User: How does this nanobody sit on its target, a DinB superfamily protein from Bacteroidota?

Target: MKEPQRILELFEDLYNGEPWLDITLFGTLQNITAEAAAEKKYPNRNSIWEITNHLILWRLSVLDRVKGHVIESPETNYFYPIEDTSPKAWAKTIDNLEYSEKEWMEFLNGLPPKKLDDVYINNGLTNYEHIHGIIQHDAYHLGQIVLLSKHSY

Starting nanobody: EVQLQASGGGFVQPGGSLRLSCAASGYSISTLTMGWFRQAPGKEREFVSAIDSDEDLTTYYADSVKGRFTISRDNSKNTVYLQMNSLRAEDTATYYCAPVFVINGDVIKDFYSYWGQGTQVTVSS

The two are predicted to dock like this:
């Protein structure tokens, strides 16, 4: 099995497959209502919805980097308040996450192994480091999402 | 094998009109917010217009084109359109289409990876 295919399987497993850590990003978010996603339990903490948009935007931005596009990083670190908290808006957020996963799977499925060593000019990180970084980023924020979704007092 | 094909460009005099089309193949754009961007030689990419996928088909325009350009979509044809009226010399650019990510009415990110070759619009007397 070629290395891009191994990475693809780990990337997809964490998203909606059978990951080692037993929970998936998509499965967890599908069980969360728009109201729960928008809730700010503490004034200085991001909501589940804000974290989800942050994940989507970083997934899409890093996809551009590994495709060879140079883009500036945002000053906001992709955290934006949620003004429309309707169930329709939450469903659209989930559709955007699904879209980001579809695009990542298509990229990895077509990725030649040699391209894993390509370097992003702005930070000197390889495609391999960026792609592995998205898997780490998903797991990190999945932990935050799970914590936020299970804390009832 | 996702492809976005922008077409409909050409040479036009100031004050003239053109209609651009962006057809997607290999996937459906019916749930995506779609945008138009342009880039003139030696300049940075510029947002032009976007259209949402909801029932209201909410539209967004850069100030420089508002009132002159109209974005629309036809999901049955998997296509987005940009009607450009009252064209000016400063509208000369290569025009591209791509999905966009909008938060609170602002285009936060475009998906550069879907930019094809684009279509050239040249406004000259």
């Amino acid at each position: 099995m070629k290395e891009p295919q191994r990475i693809l399987e780990l990337f997809e497993d964490l998203y909606n497959g059978e990951p080692w850590l037993d929970i998936t990003l998509f499965g967890t978010l599908q069980n969360i209502t728009a109201e729960a996603a928008a809730e700010k339990k503490y004034p200085n903490r991001n909501s589940i919805w804000e974290i989800t948009n942050h994940l989507i935007l970083w997934r899409l931005s890093v996809l551009d980097r590994v495709k060879g596009h140079v883009i500036e990083s945002p000053e906001t670190n992709y955290f934006y308040p949620i003004e429309d908290t309707s169930p329709k808006a939450w469903a659209k957020t989930i559709d955007n996450l699904e879209y980001s996963e579809k695009e990542w799977m298509e990229f990895l499925n077509g990725l030649p192994p040699k391209k894993l060593d390509d370097v992003y000019i702005n930070n000197g990180l390889t495609n391999y480091e960026h792609i592995h970084g998205i898997i780490q980023h998903d797991a990190y924020h999945l932990g935050q999402i799970v914590l936020l979704s299970k804390h009832s007092y | 094998e996702v492809q976005l094909q922008a077409s409909g460009g050409g040479f036009v005099q100031p004050g003239g009109s053109l209609r651009l089309s962006c057809a997607a193949s290999g996937y459906s754009i019916s749930t995506l917010t779609m945008g138009w961007f342009r880039q003139a030689p030696g300049k940075e990419r510029e947002f032009v217009s976007a259209i949402d996928s909801d029932e209201d088909l909410t539209t967004y325009y850069a100030d420089s084109v508002k009132g002159r350009f109209t974005i629309s979509r036809d999901n049955s044809k998997n296509t987005v359109y940009l009607q450009m009226n009252s064209l000016r010399a400063e509208d000369t650019a290569t025009y591209y289409c791509a999905p966009v990510f909008v938060i609170n009415g602002d285009v936060i990110k475009d998906f550069y990876s879907y930019w094809g070759q684009g279509t050239q619009v040249t406004v000259s007397s």

Advisor: Mostly through CDR3. Its F101 lies against target N53, I56, L57 and N96, while I103, I108 and F111 add hydrophobic contacts. CDR1's L32 meets target Y99, and binder D52 and K109 form salt bridges with target K92 and D64. Numbering is sequential along each chain. All structures and outcomes here are computed, not measured.

User: What does D54R+D110A do?

Advisor: D54 has no stable contact, and D110 only grazes target D64. Computed binding drops sharply, so the start remains the current lead. No reliable pose emerges, and the sparse original contacts don't explain why.

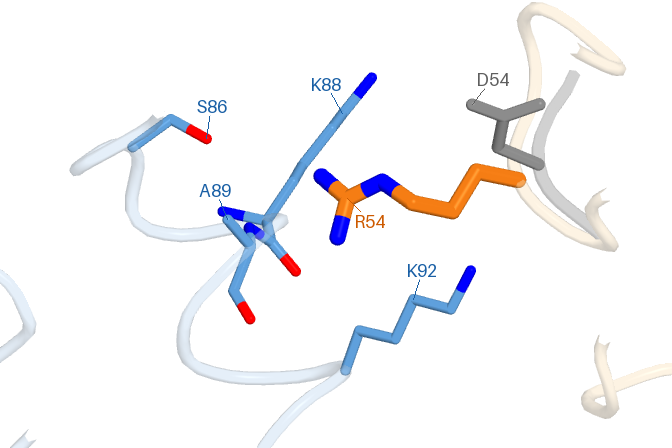
D54R overlaid on the earlier pose near target K88 and K92, with the old side chain gray, the new orange and target residues blue. Dashes in these pictures mark polar contacts in a single prediction; the description keeps to bonds found in a majority of the models.

User: And I108V+S113E?

Advisor: I108 rests on target L57 and Y80, and S113's backbone hydrogen-bonds to target D64. The modelled interaction is essentially unchanged, and neither replacement is kept. V108 holds the same partners. E113 pairs with target K67 but sits near D64, so attraction and repulsion may cancel.

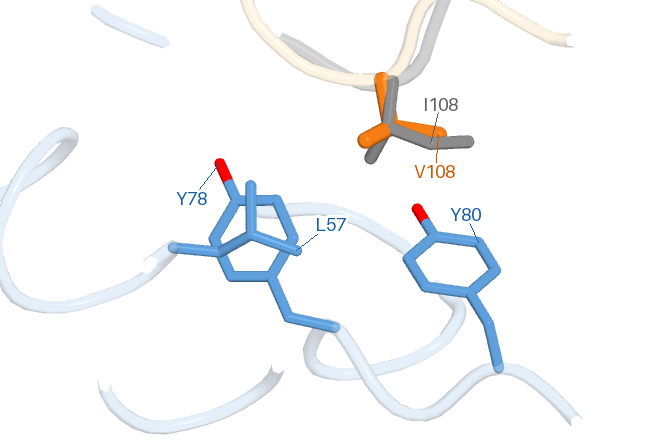
I108V beside target L57, Y78 and Y80.

User: What about D54R+D106Q?

Advisor: Neither aspartate has a steady partner. Computed binding goes up, making this the current lead. R54 forms a salt bridge with target D95, and binder D56 gains one with target K92. Q106 stays uninvolved, so charge pairing by CDR2 is the likelier cause.

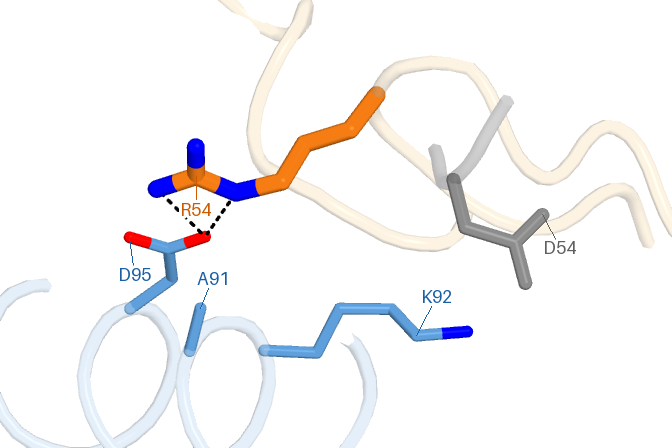
D54R near target A91, K92 and D95, with the old binder overlaid on the new pose.

User: How does N104H+Y112H fare?

Advisor: N104 hydrogen-bonds to the target backbone at P81 and E83; Y112 now lacks a stable contact. The modelled interaction gets much weaker, with no dependable pose. Histidine may not reproduce the amide's bonding geometry, though either replacement could be responsible.

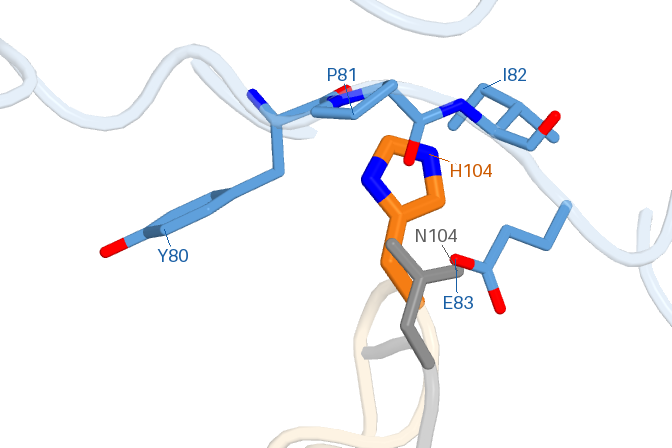
N104H overlaid on the earlier pose near target P81 and E83.

User: And F101K+I103V?

Advisor: F101 covers the patch around target I56 and L57, and I103 touches target N53 and Y80. Computed binding falls steeply, and the variant cannot be placed confidently. Burying a charge on that hydrophobic patch is probably costly, and valine offers less reach.

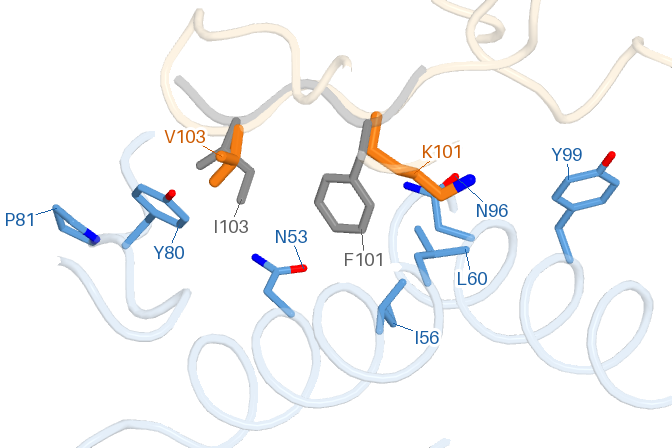
F101K+I103V overlaid on the earlier pose near target N53, I56 and Y80.

User: What happens with L32V+F101N?

Advisor: L32 leans on target Y99, and F101 occupies that same patch. The result is a far weaker modelled interaction with no settled pose. Both side chains shrink and one turns polar, plausibly removing hydrophobic packing.

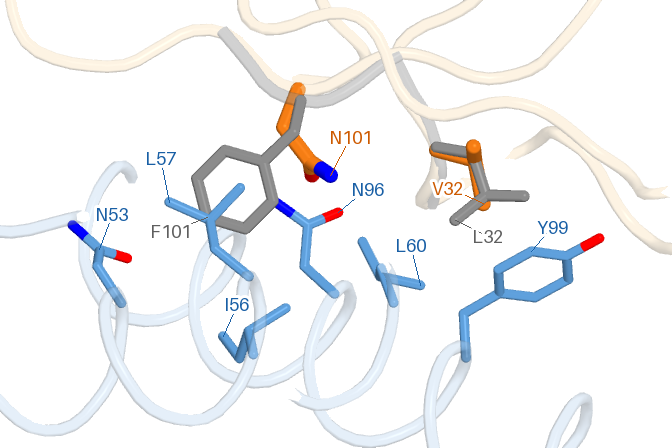
L32V+F101N overlaid on the earlier pose near target I56, L57 and Y99.

User: And D56L+P99E?

Advisor: D56 pairs with target K92, and binder P99 rests against target Y99. Computed binding goes far down, leaving the pose uncertain. Leucine cannot form the salt bridge, and losing proline may loosen the base of CDR3.

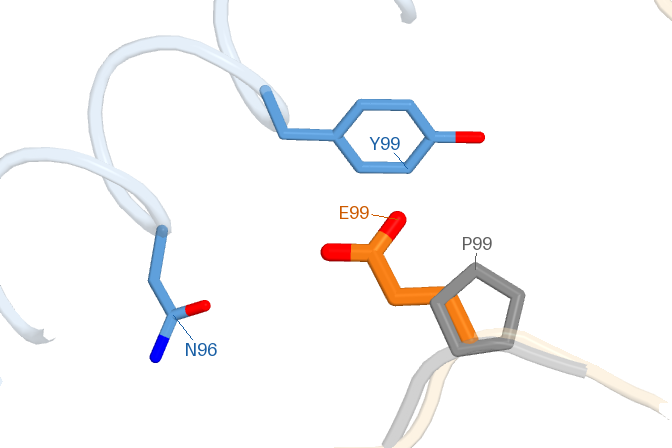
P99E overlaid on the earlier pose near target N96 and Y99.

User: What about E55D+D110A?

Advisor: Neither residue steadily contacts the target in the current lead. The modelled interaction gets stronger, and both replacements carry forward. The new residues make no steady contact either, although binder D56 now touches target K88, so the effect may be indirect. R54 and A110 fare badly together in the first variant, which suggests their surroundings matter.

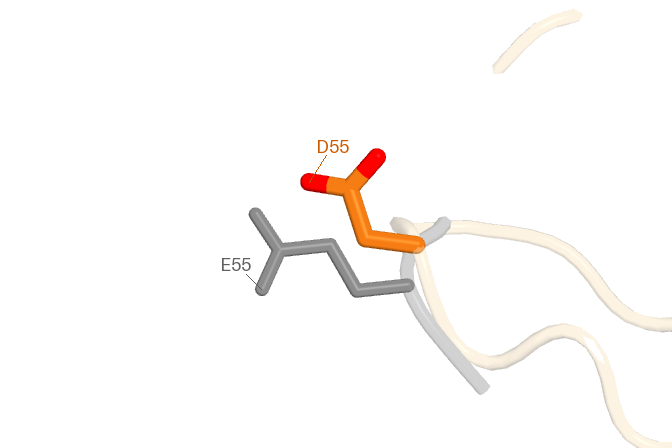
E55D, with no target residue close enough to draw.

User: How does R54D+I103L do?

Advisor: R54 bridges to target D95, and I103 contacts target N53 and Y80. Computed binding goes down a long way. D54 loses the bridge and only brushes target K88, while L103 keeps just Y80. Both the charge reversal and the altered branching may contribute.

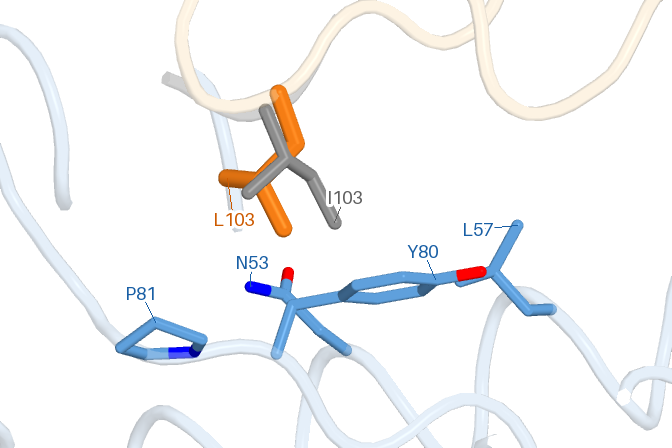
I103L near target N53 and Y80.

User: And L32P+S113K?

Advisor: L32 touches target Y99, and S113 now hydrogen-bonds to target K67. The modelled interaction weakens greatly, with no trustworthy pose. Proline may distort CDR1, and lysine could repel K67.

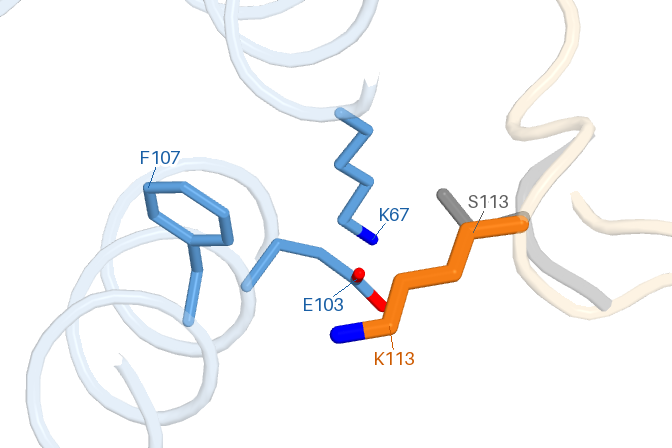
S113K overlaid on the earlier pose near target K67 and E103.

User: What about L32E+S113D?

Advisor: The same contacts with target Y99 and K67 are involved. Again computed binding plunges and the pose is unresolved. Glutamate probably suits the aromatic ring poorly, and aspartate could be repelled by target D64.

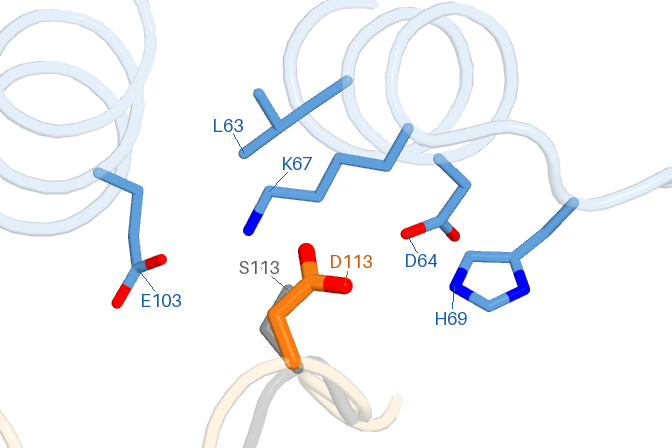
S113D overlaid on the earlier pose near target D64 and K67.

User: And R54K+F101Q?

Advisor: R54 pairs with target D95, while F101 sits on target N53, I56, L57 and N96. This variant's modelled interaction is much weaker, without a reliable placement. Lysine preserves the charge, so the lost ring is the likelier cause, though F101 is never replaced alone.

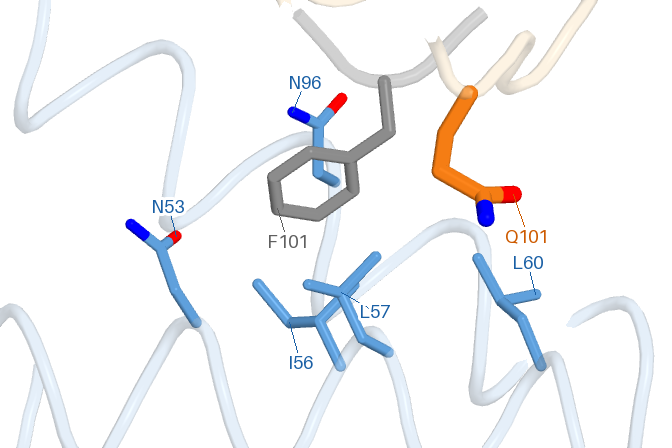
F101Q near target N53, I56, L57 and N96.

User: What does G26Q+K109F do?

Advisor: G26 grazes target K102; K109 lies along target L57 and L60 and bridges to D64. Computed binding goes down. Q26 finds no steady partner. F109 keeps the packing and adds target S61, which apparently fails to repay the lost salt bridge.

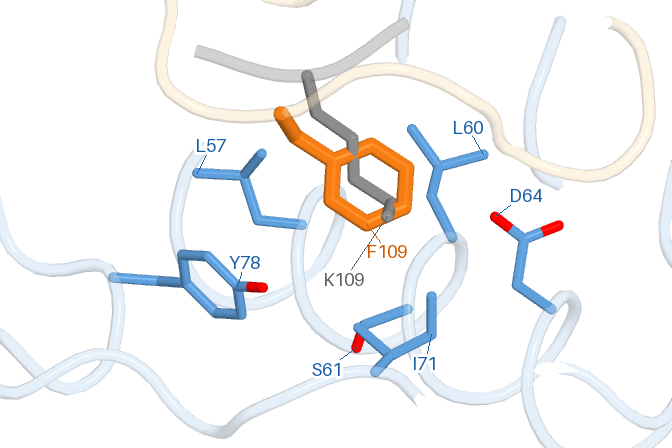
K109F near target L57, L60, S61 and D64.

User: And T31D+L32I?

Advisor: T31 rests against target D95, and L32 against target Y99. The modelled interaction gets far weaker. I32 still reaches Y99, but D31 loses its contact, plausibly because D95 repels it.

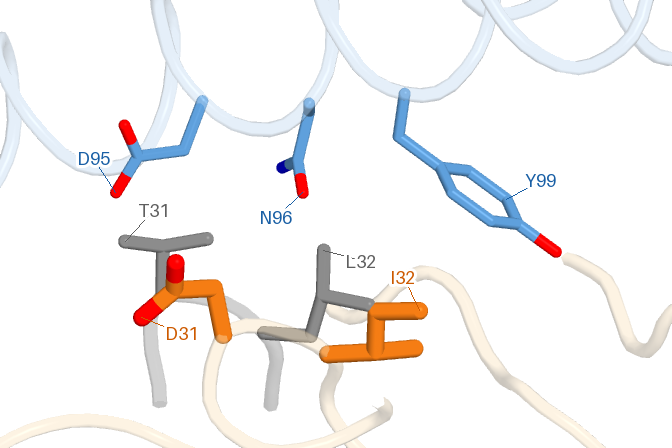
T31D+L32I near target D95, N96 and Y99.

User: How about Y112S+Y114D?

Advisor: In the current lead, Y112 only skims target D64, and Y114 target E103. Computed binding rises, and this variant takes over. S112 remains peripheral, but D114 forms a salt bridge with target K67 and a hydrogen bond with H69. Trading a loosely placed ring for these polar contacts probably explains the gain.

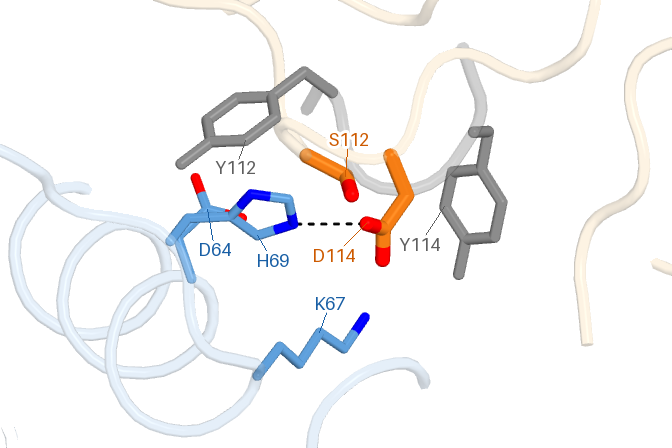
Y112S+Y114D near target D64, K67 and H69, with the old binder overlaid on the new pose.

User: And S53E+I108F?

Advisor: S53 brushes target K92, and I108 nestles against target L57, Y78 and Y80. The modelled interaction becomes much weaker. E53 gains a salt bridge to K92, but F108 loses Y78, and binder V2, Y27 and T31 lose contacts. The bulkier ring may shift the whole nanobody.

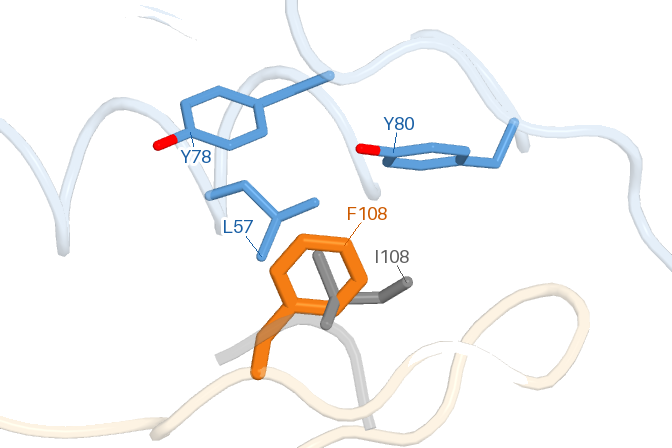
I108F beside target L57, Y78 and Y80.

User: What happens with R54Y+D114Y?

Advisor: R54 touches target A91 and bridges to D95; D114 engages target K67 and H69. Computed binding declines. Y54 hydrogen-bonds to D95, and Y114 contacts target Y99, E103 and E106 instead. These neutral contacts seem worth less than the salt bridges they replace.

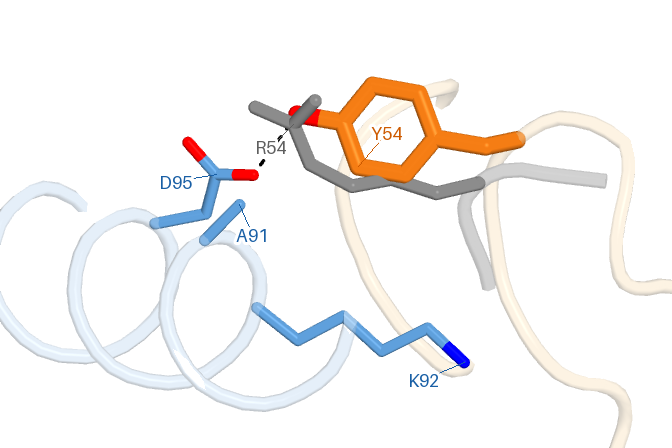
R54Y near target A91, K92 and D95.

User: And L32H+K109V?

Advisor: L32 meets target Y99, while K109 touches target L57 and pairs with D64. The modelled interaction weakens sharply. H32 and V109 retain Y99 and L57, but the salt bridge disappears and binder R54 loses packing. The missing charge and the more polar histidine may both matter.

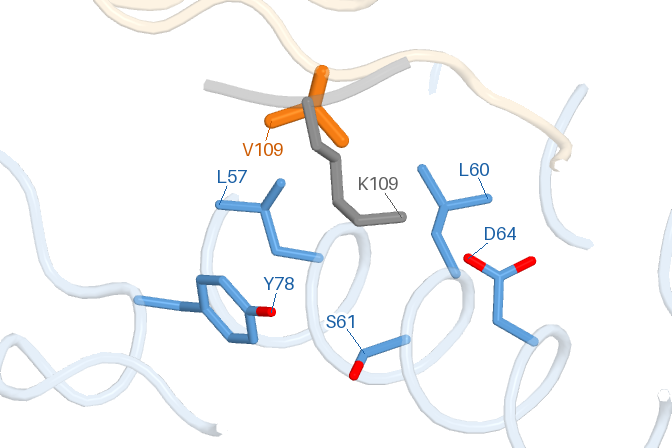
K109V near target L57 and D64.

User: Which design comes out best?

Advisor: The one carrying D54R+E55D+D106Q+D110A+Y112S+Y114D, which has a confidently predicted interface and far stronger computed binding than the start.

Final nanobody: EVQLQASGGGFVQPGGSLRLSCAASGYSISTLTMGWFRQAPGKEREFVSAIDSRDDLTTYYADSVKGRFTISRDNSKNTVYLQMNSLRAEDTATYYCAPVFVINGQVIKAFSSDWGQGTQVTVSS

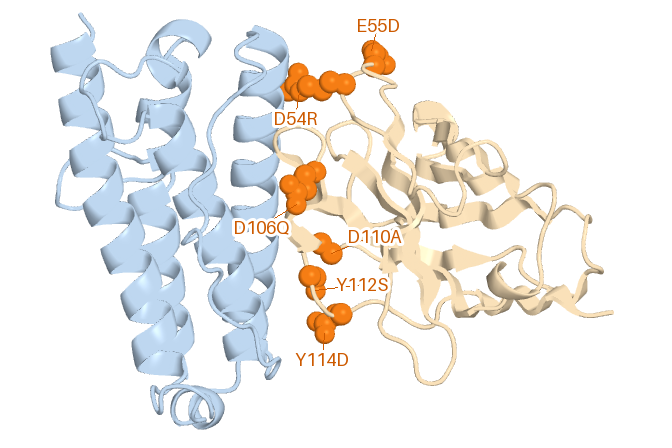
The final complex, with the target pale blue, the binder pale orange and side chains that differ from the start as orange spheres.

User: What does this target want from a binder?

Advisor: The predictions favor a hydrophobic center edged with matched charges, though paired replacements leave individual contributions uncertain. The center has aromatic F101 on target I56 and L57, aliphatic I103 and I108 around target Y80, and L32, P99 and F111 against target Y99. Binder N104 supplies an amide for the target backbone.

Around that, they favor positive binder residues at 54 and 109, facing target D95 and D64, and aspartates at 52 and 56 for target K92 and at 114 for target K67. They disfavor variants that put polar residues at binder 101 or 32, add bulk at 108, place an acid beside target D95, or trade salt bridges for neutral packing.